Client: The target is a DNA modification methylase from Micrococcaceae: MLAACSGAPEEDTYAIANGVNAEVGGIEVRSLLVVSAAESEPGRVLGTLFNRSQEPVEVTIADPDDKVSVAVKGDSSHEFDTNPAILESVEDIPGSRVTLTISAGPDSQELQVPVLDGTLEAYRPYLPLR

The starting antibody Fv is: VH: QVQLQESGPGLVKPSETLSLTCTVSGFSVSKYDWHWVRQAPGKGLEWLGVILPGGETGYNTPFTSRLTISVDTSKNQFSLKLSSVTAADTAVYYCARIEDYSFDHWGQGTLVTVSS VL: EIVLTQSPDFQSVTPKEKVTITCRASQSVSNYLHWYQQKPDQSPKLLIKHASQSVSGIPSRFSGSGSGTDFTLTINSLEAEDAATYYCQQTVGLPLTFGQGTKLEIK

Computed backbone of the complex, before any changes:
Amino acid sequence: MLAACSGAPEEDTYAIANGVNAEVGGIEVRSLLVVSAAESEPGRVLGTLFNRSQEPVEVTIADPDDKVSVAVKGDSSHEFDTNPAILESVEDIPGSRVTLTISAGPDSQELQVPVLDGTLEAYRPYLPLR
Amino acid sequence: QVQLQESGPGLVKPSETLSLTCTVSGFSVSKYDWHWVRQAPGKGLEWLGVILPGGETGYNTPFTSRLTISVDTSKNQFSLKLSSVTAADTAVYYCARIEDYSFDHWGQGTLVTVSS
Amino acid sequence: EIVLTQSPDFQSVTPKEKVTITCRASQSVSNYLHWYQQKPDQSPKLLIKHASQSVSGIPSRFSGSGSGTDFTLTINSLEAEDAATYYCQQTVGLPLTFGQGTKLEIK
């Protein structure tokens, strides 16, 4: 970065790269994040779930007060950008992280998932209403 | 009884700014998402934009450069300004409230005609 | 942008018959799909929310079904007062979008 050419114009690339990756049971979680307007507002889940097993798996994404569930067919994926899941109230403010429990059958894991708001154009279409 | 009432000029000249106000009765303007929807004569419903309780806005793509939605909490009102209007902006304009993800209340609508 | 395509655009119907109107979304809207009725010179009126949930004050002959991309509004025994234009609408993502509308007339 200290190269004489200086870096590219200051563009914030964090939003593109900020999602959380994990594996829970036979489910690979990629680029998981949440879009919400403010503290205690609905949160739209984004990212992709990959089911590497041959059996359908019900995946639950939960915070202390709310959860969403999705069935992912065997050897398949689920993309949240075109298959919406909305948590009804996300207590953490945009710019912070929310603790979500991801469950896949008997396996579960807590993840610290970034919360973004709709001020960035790329995420504005996903901003949930109340 | 919750009510929404649009008000503003019914006739606007081309290139000028269309300005409408929605007066909210029966509940606080600060607690809900507030929307503007329009319907050109004989046409379907077109969503224009929203303002959220915290002041964040979202506008439909064709209107991002011309549309402003704002709230006046002291008057319990929210409003629409649409700049640089043409005849294509002639429509009935509705204000509406979302609750539980659906439009549960609508104003009666006001026709705005854009003509010389 | 999520496009909602209704079918049919227009239907002339005999009273007491069952009417079905469909709405297809260009991508999943989960159950964030709602139905509205609009009579001439009136504001739209919410009929069904979240694909299939009833709304207080709406006659029980109106029902909705579907999830994801394919939705149906059903009027089980059409009455003369049901002559109107019907719209589906999604609220899963911005911009919010409406179907093009289905106009029902009474024969």
């Amino acid at each position: 970065m200290l190269a004489a050419c200086s870096g590219a114009p200051e563009e914030d690339t964090y939003a593109i790269a900020n999602g959380v990756n994990a594996e829970v049971g036979g489910i690979e979680v990629r680029s998981l994040l949440v879009v919400s307007a403010a503290e205690s507002e609905p949160g739209r889940v984004l990212g992709t779930l990959f089911n590497r097993s041959q059996e359908p798996v019900e995946v639950t994404i939960a915070d202390p007060d709310d959860k969403v569930s999705v069935a992912v067919k065997g050897d398949s994926s689920h993309e949240f950008d075109t298959n919406p899941a909305i948590l009804e109230s996300v207590e953490d403010i945009p710019g912070s992280r929310v603790t979500l429990t991801i469950s896949a059958g008997p396996d579960s894991q807590e993840l610290q998932v970034p919360v973004l708001d709709g001020t960035l154009e790329a995420y504005r279409p996903y901003l949930p209403l109340r | 009884q919750v009510q929404l009432q649009e008000s503003g000029p019914g006739l606007v000249k081309p290139s000028e700014t269309l300005s409408l106000t929605c007066t909210v009765s029966g509940f606080s303007v600060s607690k809900y998402d507030w929307h503007w929807v329009r319907q050109a004569p004989g046409k379907g419903l077109e969503w224009l934009g929203v303002i959220l309780p915290g002041g964040e806005t979202g506008y439909n793509t064709p209107f991002t450069s011309r549309l402003t939605i704002s709230v006046d909490t002291s008057k319990n009102q929210f409003s629409l300004k649409l700049s640089s209007v043409t005849a294509a902006d002639t429509a009935v304009y509705y204000c509406a409230r979302i609750e539980d993800y659906s439009f549960d209340h609508w104003g009666q609508g006001t026709l705005v005609t854009v003509s010389s | 942008e999520i496009v909602l395509t209704q079918s049919p655009d227009f239907q002339s119907v005999t009273p007491k018959e069952k009417v079905t109107i469909t709405c297809r979304a260009s991508q999943s809207v989960s159950n964030y799909l709602h139905w509205y009725q609009q009579k001439p010179d009136q504001s739209p009126k919410l009929l069904i929310k979240h694909a299939s949930q009833s709304v207080s004050g709406i006659p029980s002959r109106f029902s909705g079904s579907g999830s994801g991309t394919d939705f149906t509004l059903t009027i089980n025994s059409l009455e003369a007062e049901d002559a109107a234009t019907y719209y589906c609408q999604q609220t899963v993502g911005l911009p919010l979008t409406f179907g093009q509308g289905t106009k029902l007339e009474i024969k």

Consultant: All structures and binding outcomes here are computed predictions, not laboratory measurements.

Client: Numbering each chain sequentially, what does heavy-chain P53D do?

Consultant: It comes out far behind in the prediction. The CDR-H2 proline only grazes the target's R130, and with aspartate the antibody cannot be placed reliably. An acid may be unwelcome here, but there are no new contacts to confirm that. The starting sequence remains the working design.

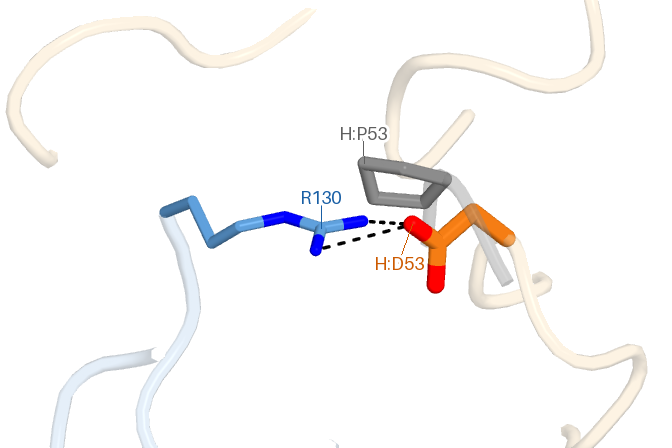
Heavy-chain P53D near target R130, with the old side chain gray, the new one orange and the target blue. Throughout, dashed lines are the polar contacts of just the one model drawn; the text counts only contacts that most of the models share.

Client: And heavy-chain P53R?

Consultant: This is predicted to strengthen binding, and it becomes the working design. Arginine forms a salt bridge with the target's E41, which proline cannot do. That apparently outweighs losing the hydrogen bonds from heavy-chain D33 and E56 to the target backbone at R130 and G118. The target's E41 could also explain why aspartate fares poorly.

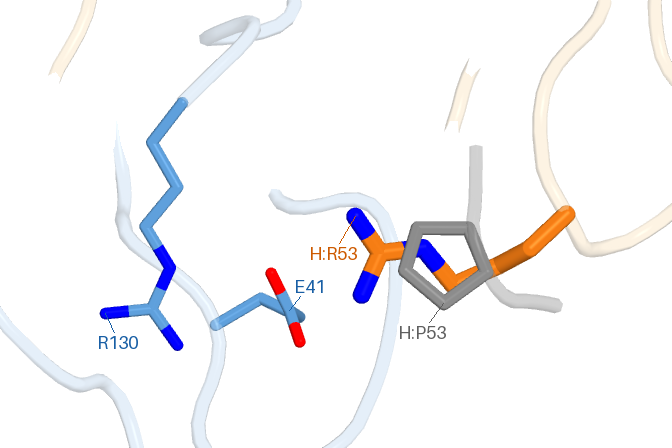
Heavy-chain P53R with target E41 and R130.

Client: What about heavy-chain Y101D?

Consultant: The predicted effect is strongly negative. This CDR-H3 tyrosine rests against the target's P42, L129 and R130, while the aspartate design has no dependable placement. A short, charged side chain probably suits that largely nonpolar patch badly.

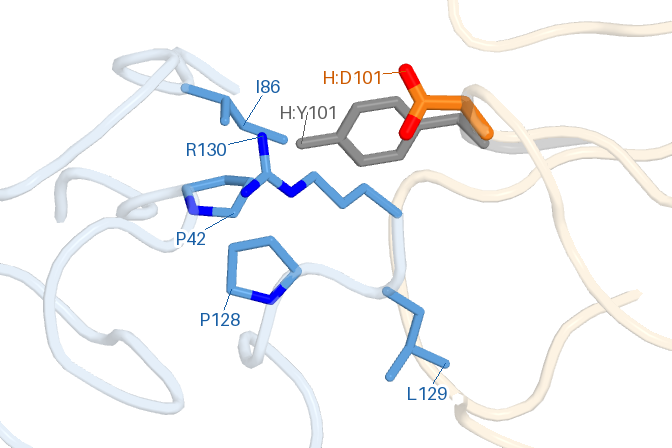
Heavy-chain Y101D, overlaid on the earlier pose, with target P42, I86, L129 and R130.

Client: Suppose heavy-chain E56R is combined with heavy-chain Y101E?

Consultant: That design is predicted to bind much more weakly. Heavy-chain E56, in CDR-H2, sits near the like-charged target D117, so arginine might seem helpful, but an acid again replaces the tyrosine. The resulting pose is uncertain, and the effects of the two edits cannot be separated.

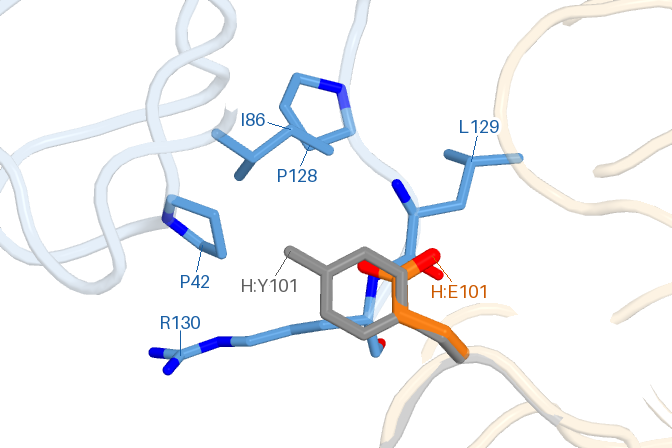
Heavy-chain Y101E, superimposed on the earlier pose, with target P42, I86, L129 and R130.

Client: And heavy-chain Y101E with light-chain Y32F?

Consultant: It also falls far behind in the prediction, without a trustworthy pose. Light-chain Y32, in CDR-L1, lies against the target's I86, and phenylalanine would preserve its ring. Suspicion falls on the acid at heavy-chain 101, although losing the light-chain hydroxyl could matter too.

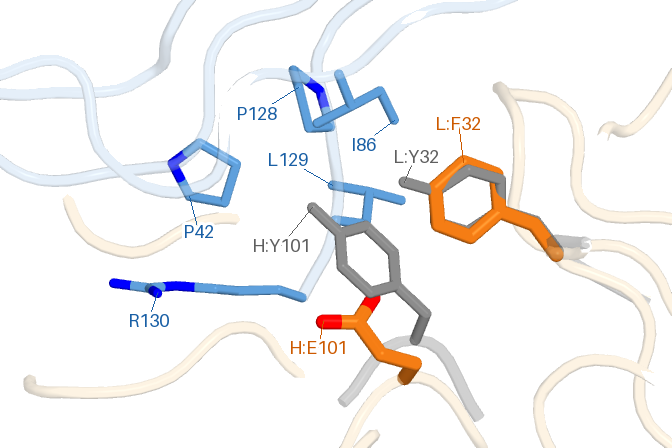
Heavy-chain Y101E and light-chain Y32F, overlaid on the earlier pose, with target P42, I86 and L129.

Client: How does light-chain S28Y fare?

Consultant: It is predicted to weaken binding greatly. This CDR-L1 serine just brushes the target's T82, N83 and P84. Tyrosine may be too bulky beside that loop, but the new complex is too uncertain to show it.

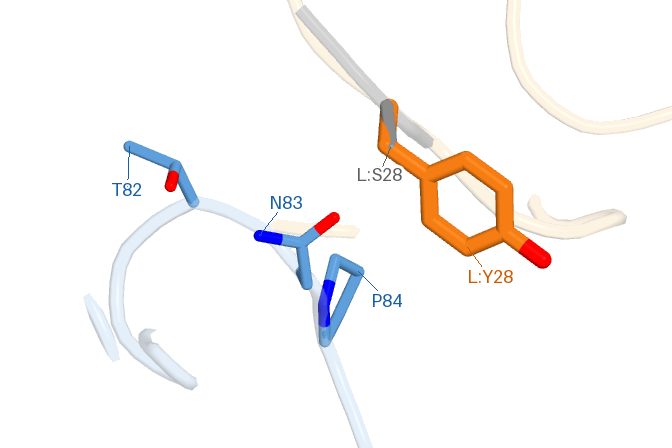
Light-chain S28Y with target T82, N83 and P84.

Client: What happens with heavy-chain D100L?

Consultant: The modelled interface deteriorates sharply. Both aspartate and leucine make only glancing contact with the target's R130 from CDR-H3. Elsewhere, light-chain L94 loses its packing against the target's P125. These small changes do not readily explain so large a drop.

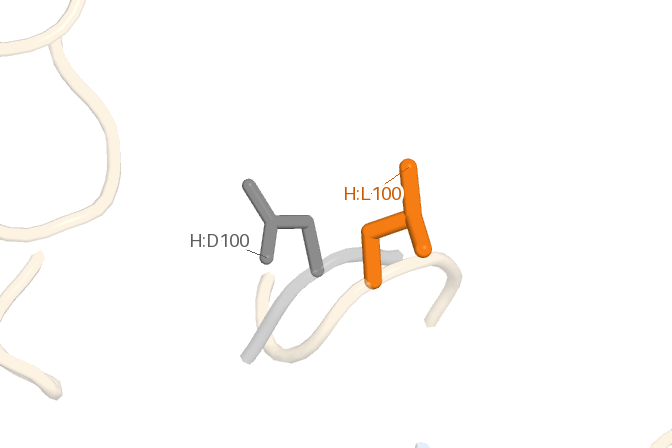
Heavy-chain D100L, with no target residue close enough to be drawn.

Client: What about heavy-chain D33E together with the reversal, heavy-chain R53P?

Consultant: The pair has a large negative predicted effect. In CDR-H1, glutamate settles against the target's L129 and R130, which aspartate hardly reaches, and hydrogen-bonds to the latter's backbone. Heavy-chain I98 gains packing with target L129, and heavy-chain Y101 bonds to its backbone. However, proline gives up the salt bridge to target E41, which may outweigh all these gains. The working design still carries only heavy-chain P53R.

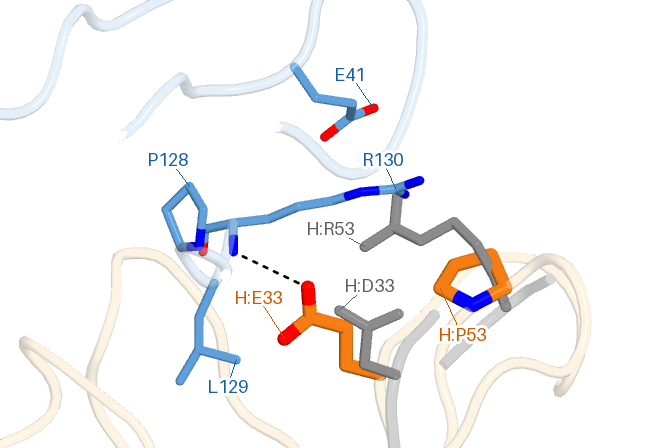
Heavy-chain D33E and R53P with target E41, L129 and R130.

Client: And light-chain V92S?

Consultant: This design is predicted to bind far more weakly. Like valine, serine in this CDR-L3 position contacts the target's P84 and hydrogen-bonds through its backbone to the target's R44. The differences lie elsewhere. Heavy-chain R53 loses its bridge to target E41 and sits near the positive target R130. That may be the cost, even though heavy-chain D33 gains a salt bridge to that arginine, heavy-chain L52 meets target L127, and heavy-chain E56 escapes target D117.

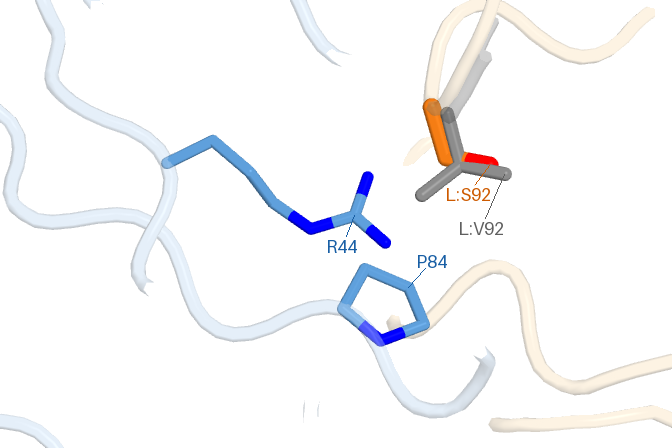
Light-chain V92S with target R44 and P84.

Client: What do heavy-chain L52G and light-chain Y32V do together?

Consultant: They come out a long way behind in the prediction and are not kept. The CDR-H2 leucine skims the target's L127 and L129, and the tyrosine covers the target's I86. With both shortened, no reliable pose emerges. Lost nonpolar surface is a plausible cause, but neither edit can be singled out.

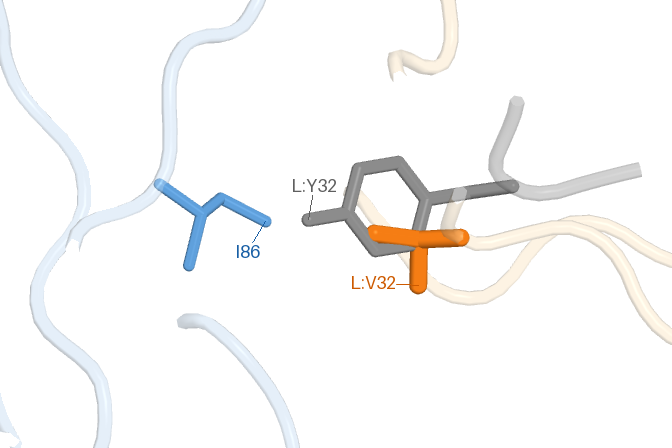
Light-chain Y32V with target I86.

Client: How about heavy-chain L52Y with heavy-chain I98T?

Consultant: The modelled interface improves, and both edits join the working design. Where leucine makes only faint contact, tyrosine lies against the target's L127 and L129 and hydrogen-bonds to the former's backbone. A ring with a hydroxyl seems well suited to a loop offering both leucines and exposed backbone. In CDR-H3, threonine contacts target L129, whereas isoleucine contacts target R130.

Heavy-chain D33 also regains its bond to the target's R130 backbone, though heavy-chain R53 now sits near that residue's like charge. Target L129 gains heavy-chain H35 as a partner and loses light-chain L94. The credit belongs to the pair, since neither edit appears alone.

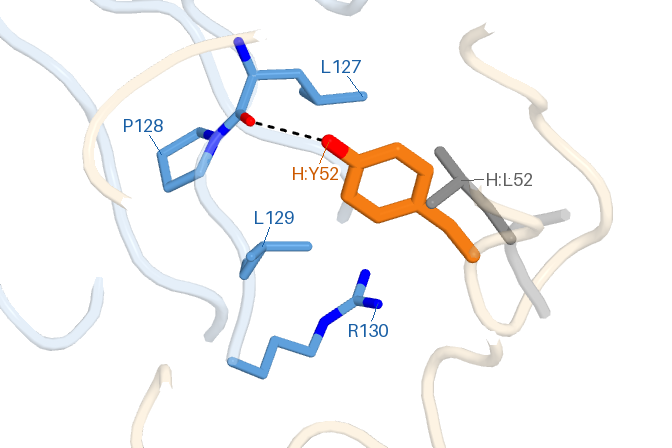
Heavy-chain L52Y with target L127, P128, L129 and R130.

Client: What does light-chain G93Q do?

Consultant: It is predicted to bind more tightly, making this the working design. The CDR-L3 glycine scarcely meets the target's P125, whereas glutamine hydrogen-bonds to the target's R44 and leans on its Y126. A long polar side chain apparently uses space that glycine leaves empty. Light-chain V92 loses its own bond to target R44, but the backbone of heavy-chain T57 gains one to target R124. Heavy-chain D33 also closes on target L129, and heavy-chain E56 no longer crowds target D117.

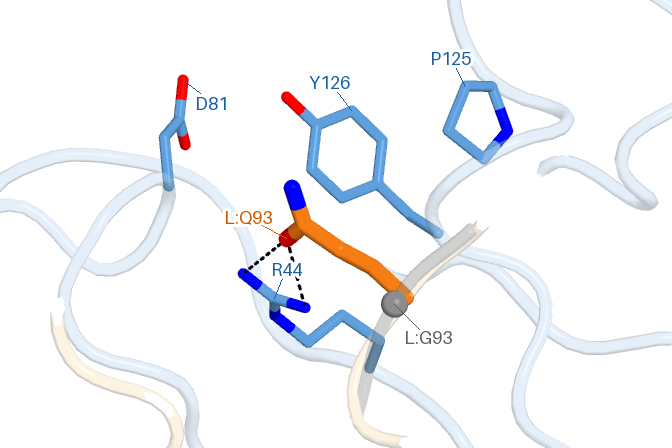
Light-chain G93Q with target R44, D81, P125 and Y126.

Client: And heavy-chain E56F?

Consultant: Predicted binding is essentially unchanged, so the working design keeps glutamate. Phenylalanine lies against the target's D117, G118 and L127, while glutamate only grazes the last of these. The extra contact brings no evident benefit.

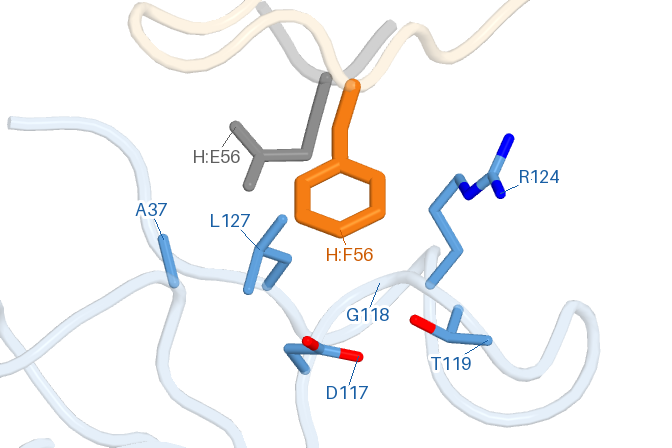
Heavy-chain E56F with target D117, G118 and L127.

Client: What about heavy-chain Y101K?

Consultant: It comes out about level in the prediction, and tyrosine stays. Lysine preserves the packing against the target's I86 and L129, exchanging a hydrogen bond to the latter's backbone for a salt bridge with target E88. The ring therefore seems dispensable in this design, perhaps because lysine's long carbon chain substitutes for it. The nearby target E88 may also help explain the poor showing of acids here.

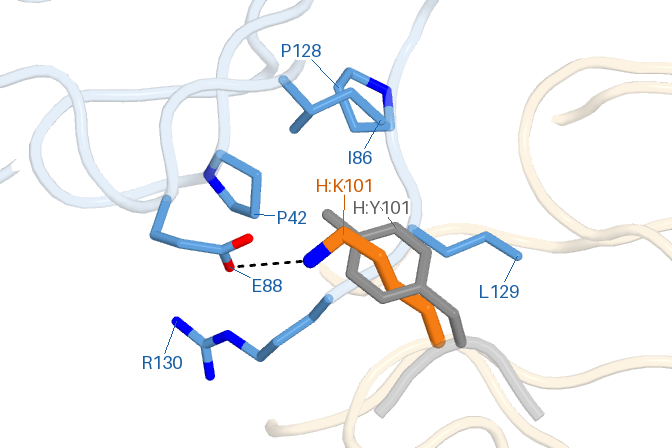
Heavy-chain Y101K with target I86, E88 and L129.

Client: Which design is best overall?

Consultant: The one with heavy-chain L52Y, P53R and I98T plus light-chain G93Q. It comes out far ahead of the start in the prediction, with a confidently modelled interface.

Its sequence is: VH: QVQLQESGPGLVKPSETLSLTCTVSGFSVSKYDWHWVRQAPGKGLEWLGVIYRGGETGYNTPFTSRLTISVDTSKNQFSLKLSSVTAADTAVYYCARTEDYSFDHWGQGTLVTVSS VL: EIVLTQSPDFQSVTPKEKVTITCRASQSVSNYLHWYQQKPDQSPKLLIKHASQSVSGIPSRFSGSGSGTDFTLTINSLEAEDAATYYCQQTVQLPLTFGQGTKLEIK

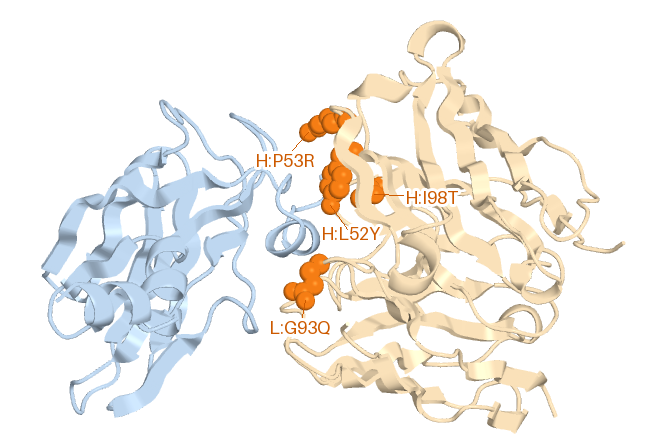
The whole final complex, with the target pale blue, the binder pale orange and side chains that differ from the start as orange spheres.

Client: So what does this target want from a binder?

Consultant: The predictions favor surrounding the target's L129, using heavy-chain D33, H35, Y52, T98 and Y101 and light-chain T91 and L96. They also favor hydrogen bonds to the target backbone between P125 and R130, supplied by heavy-chain D33, Y52, D100 and Y101 and light-chain L94.

On the heavy chain, the preferred choices are arginine at 53 facing target E41, tyrosine at 52 paired with threonine at 98, and tyrosine or lysine at 101 reaching across target I86 and L129. Heavy-chain 56 accepts glutamate or phenylalanine. On the light chain, they are glutamine at 93 for target R44 and Y126, with V92 and Y32 retained against target P84 and I86.

The predictions argue against acids at heavy-chain 53 or 101, leucine at heavy-chain 100, tyrosine at light-chain 28, serine at light-chain 92, and shrinking heavy-chain 52 and light-chain 32 together. They also disfavor designs that give up the salt bridge to target E41, even when other contacts are gained.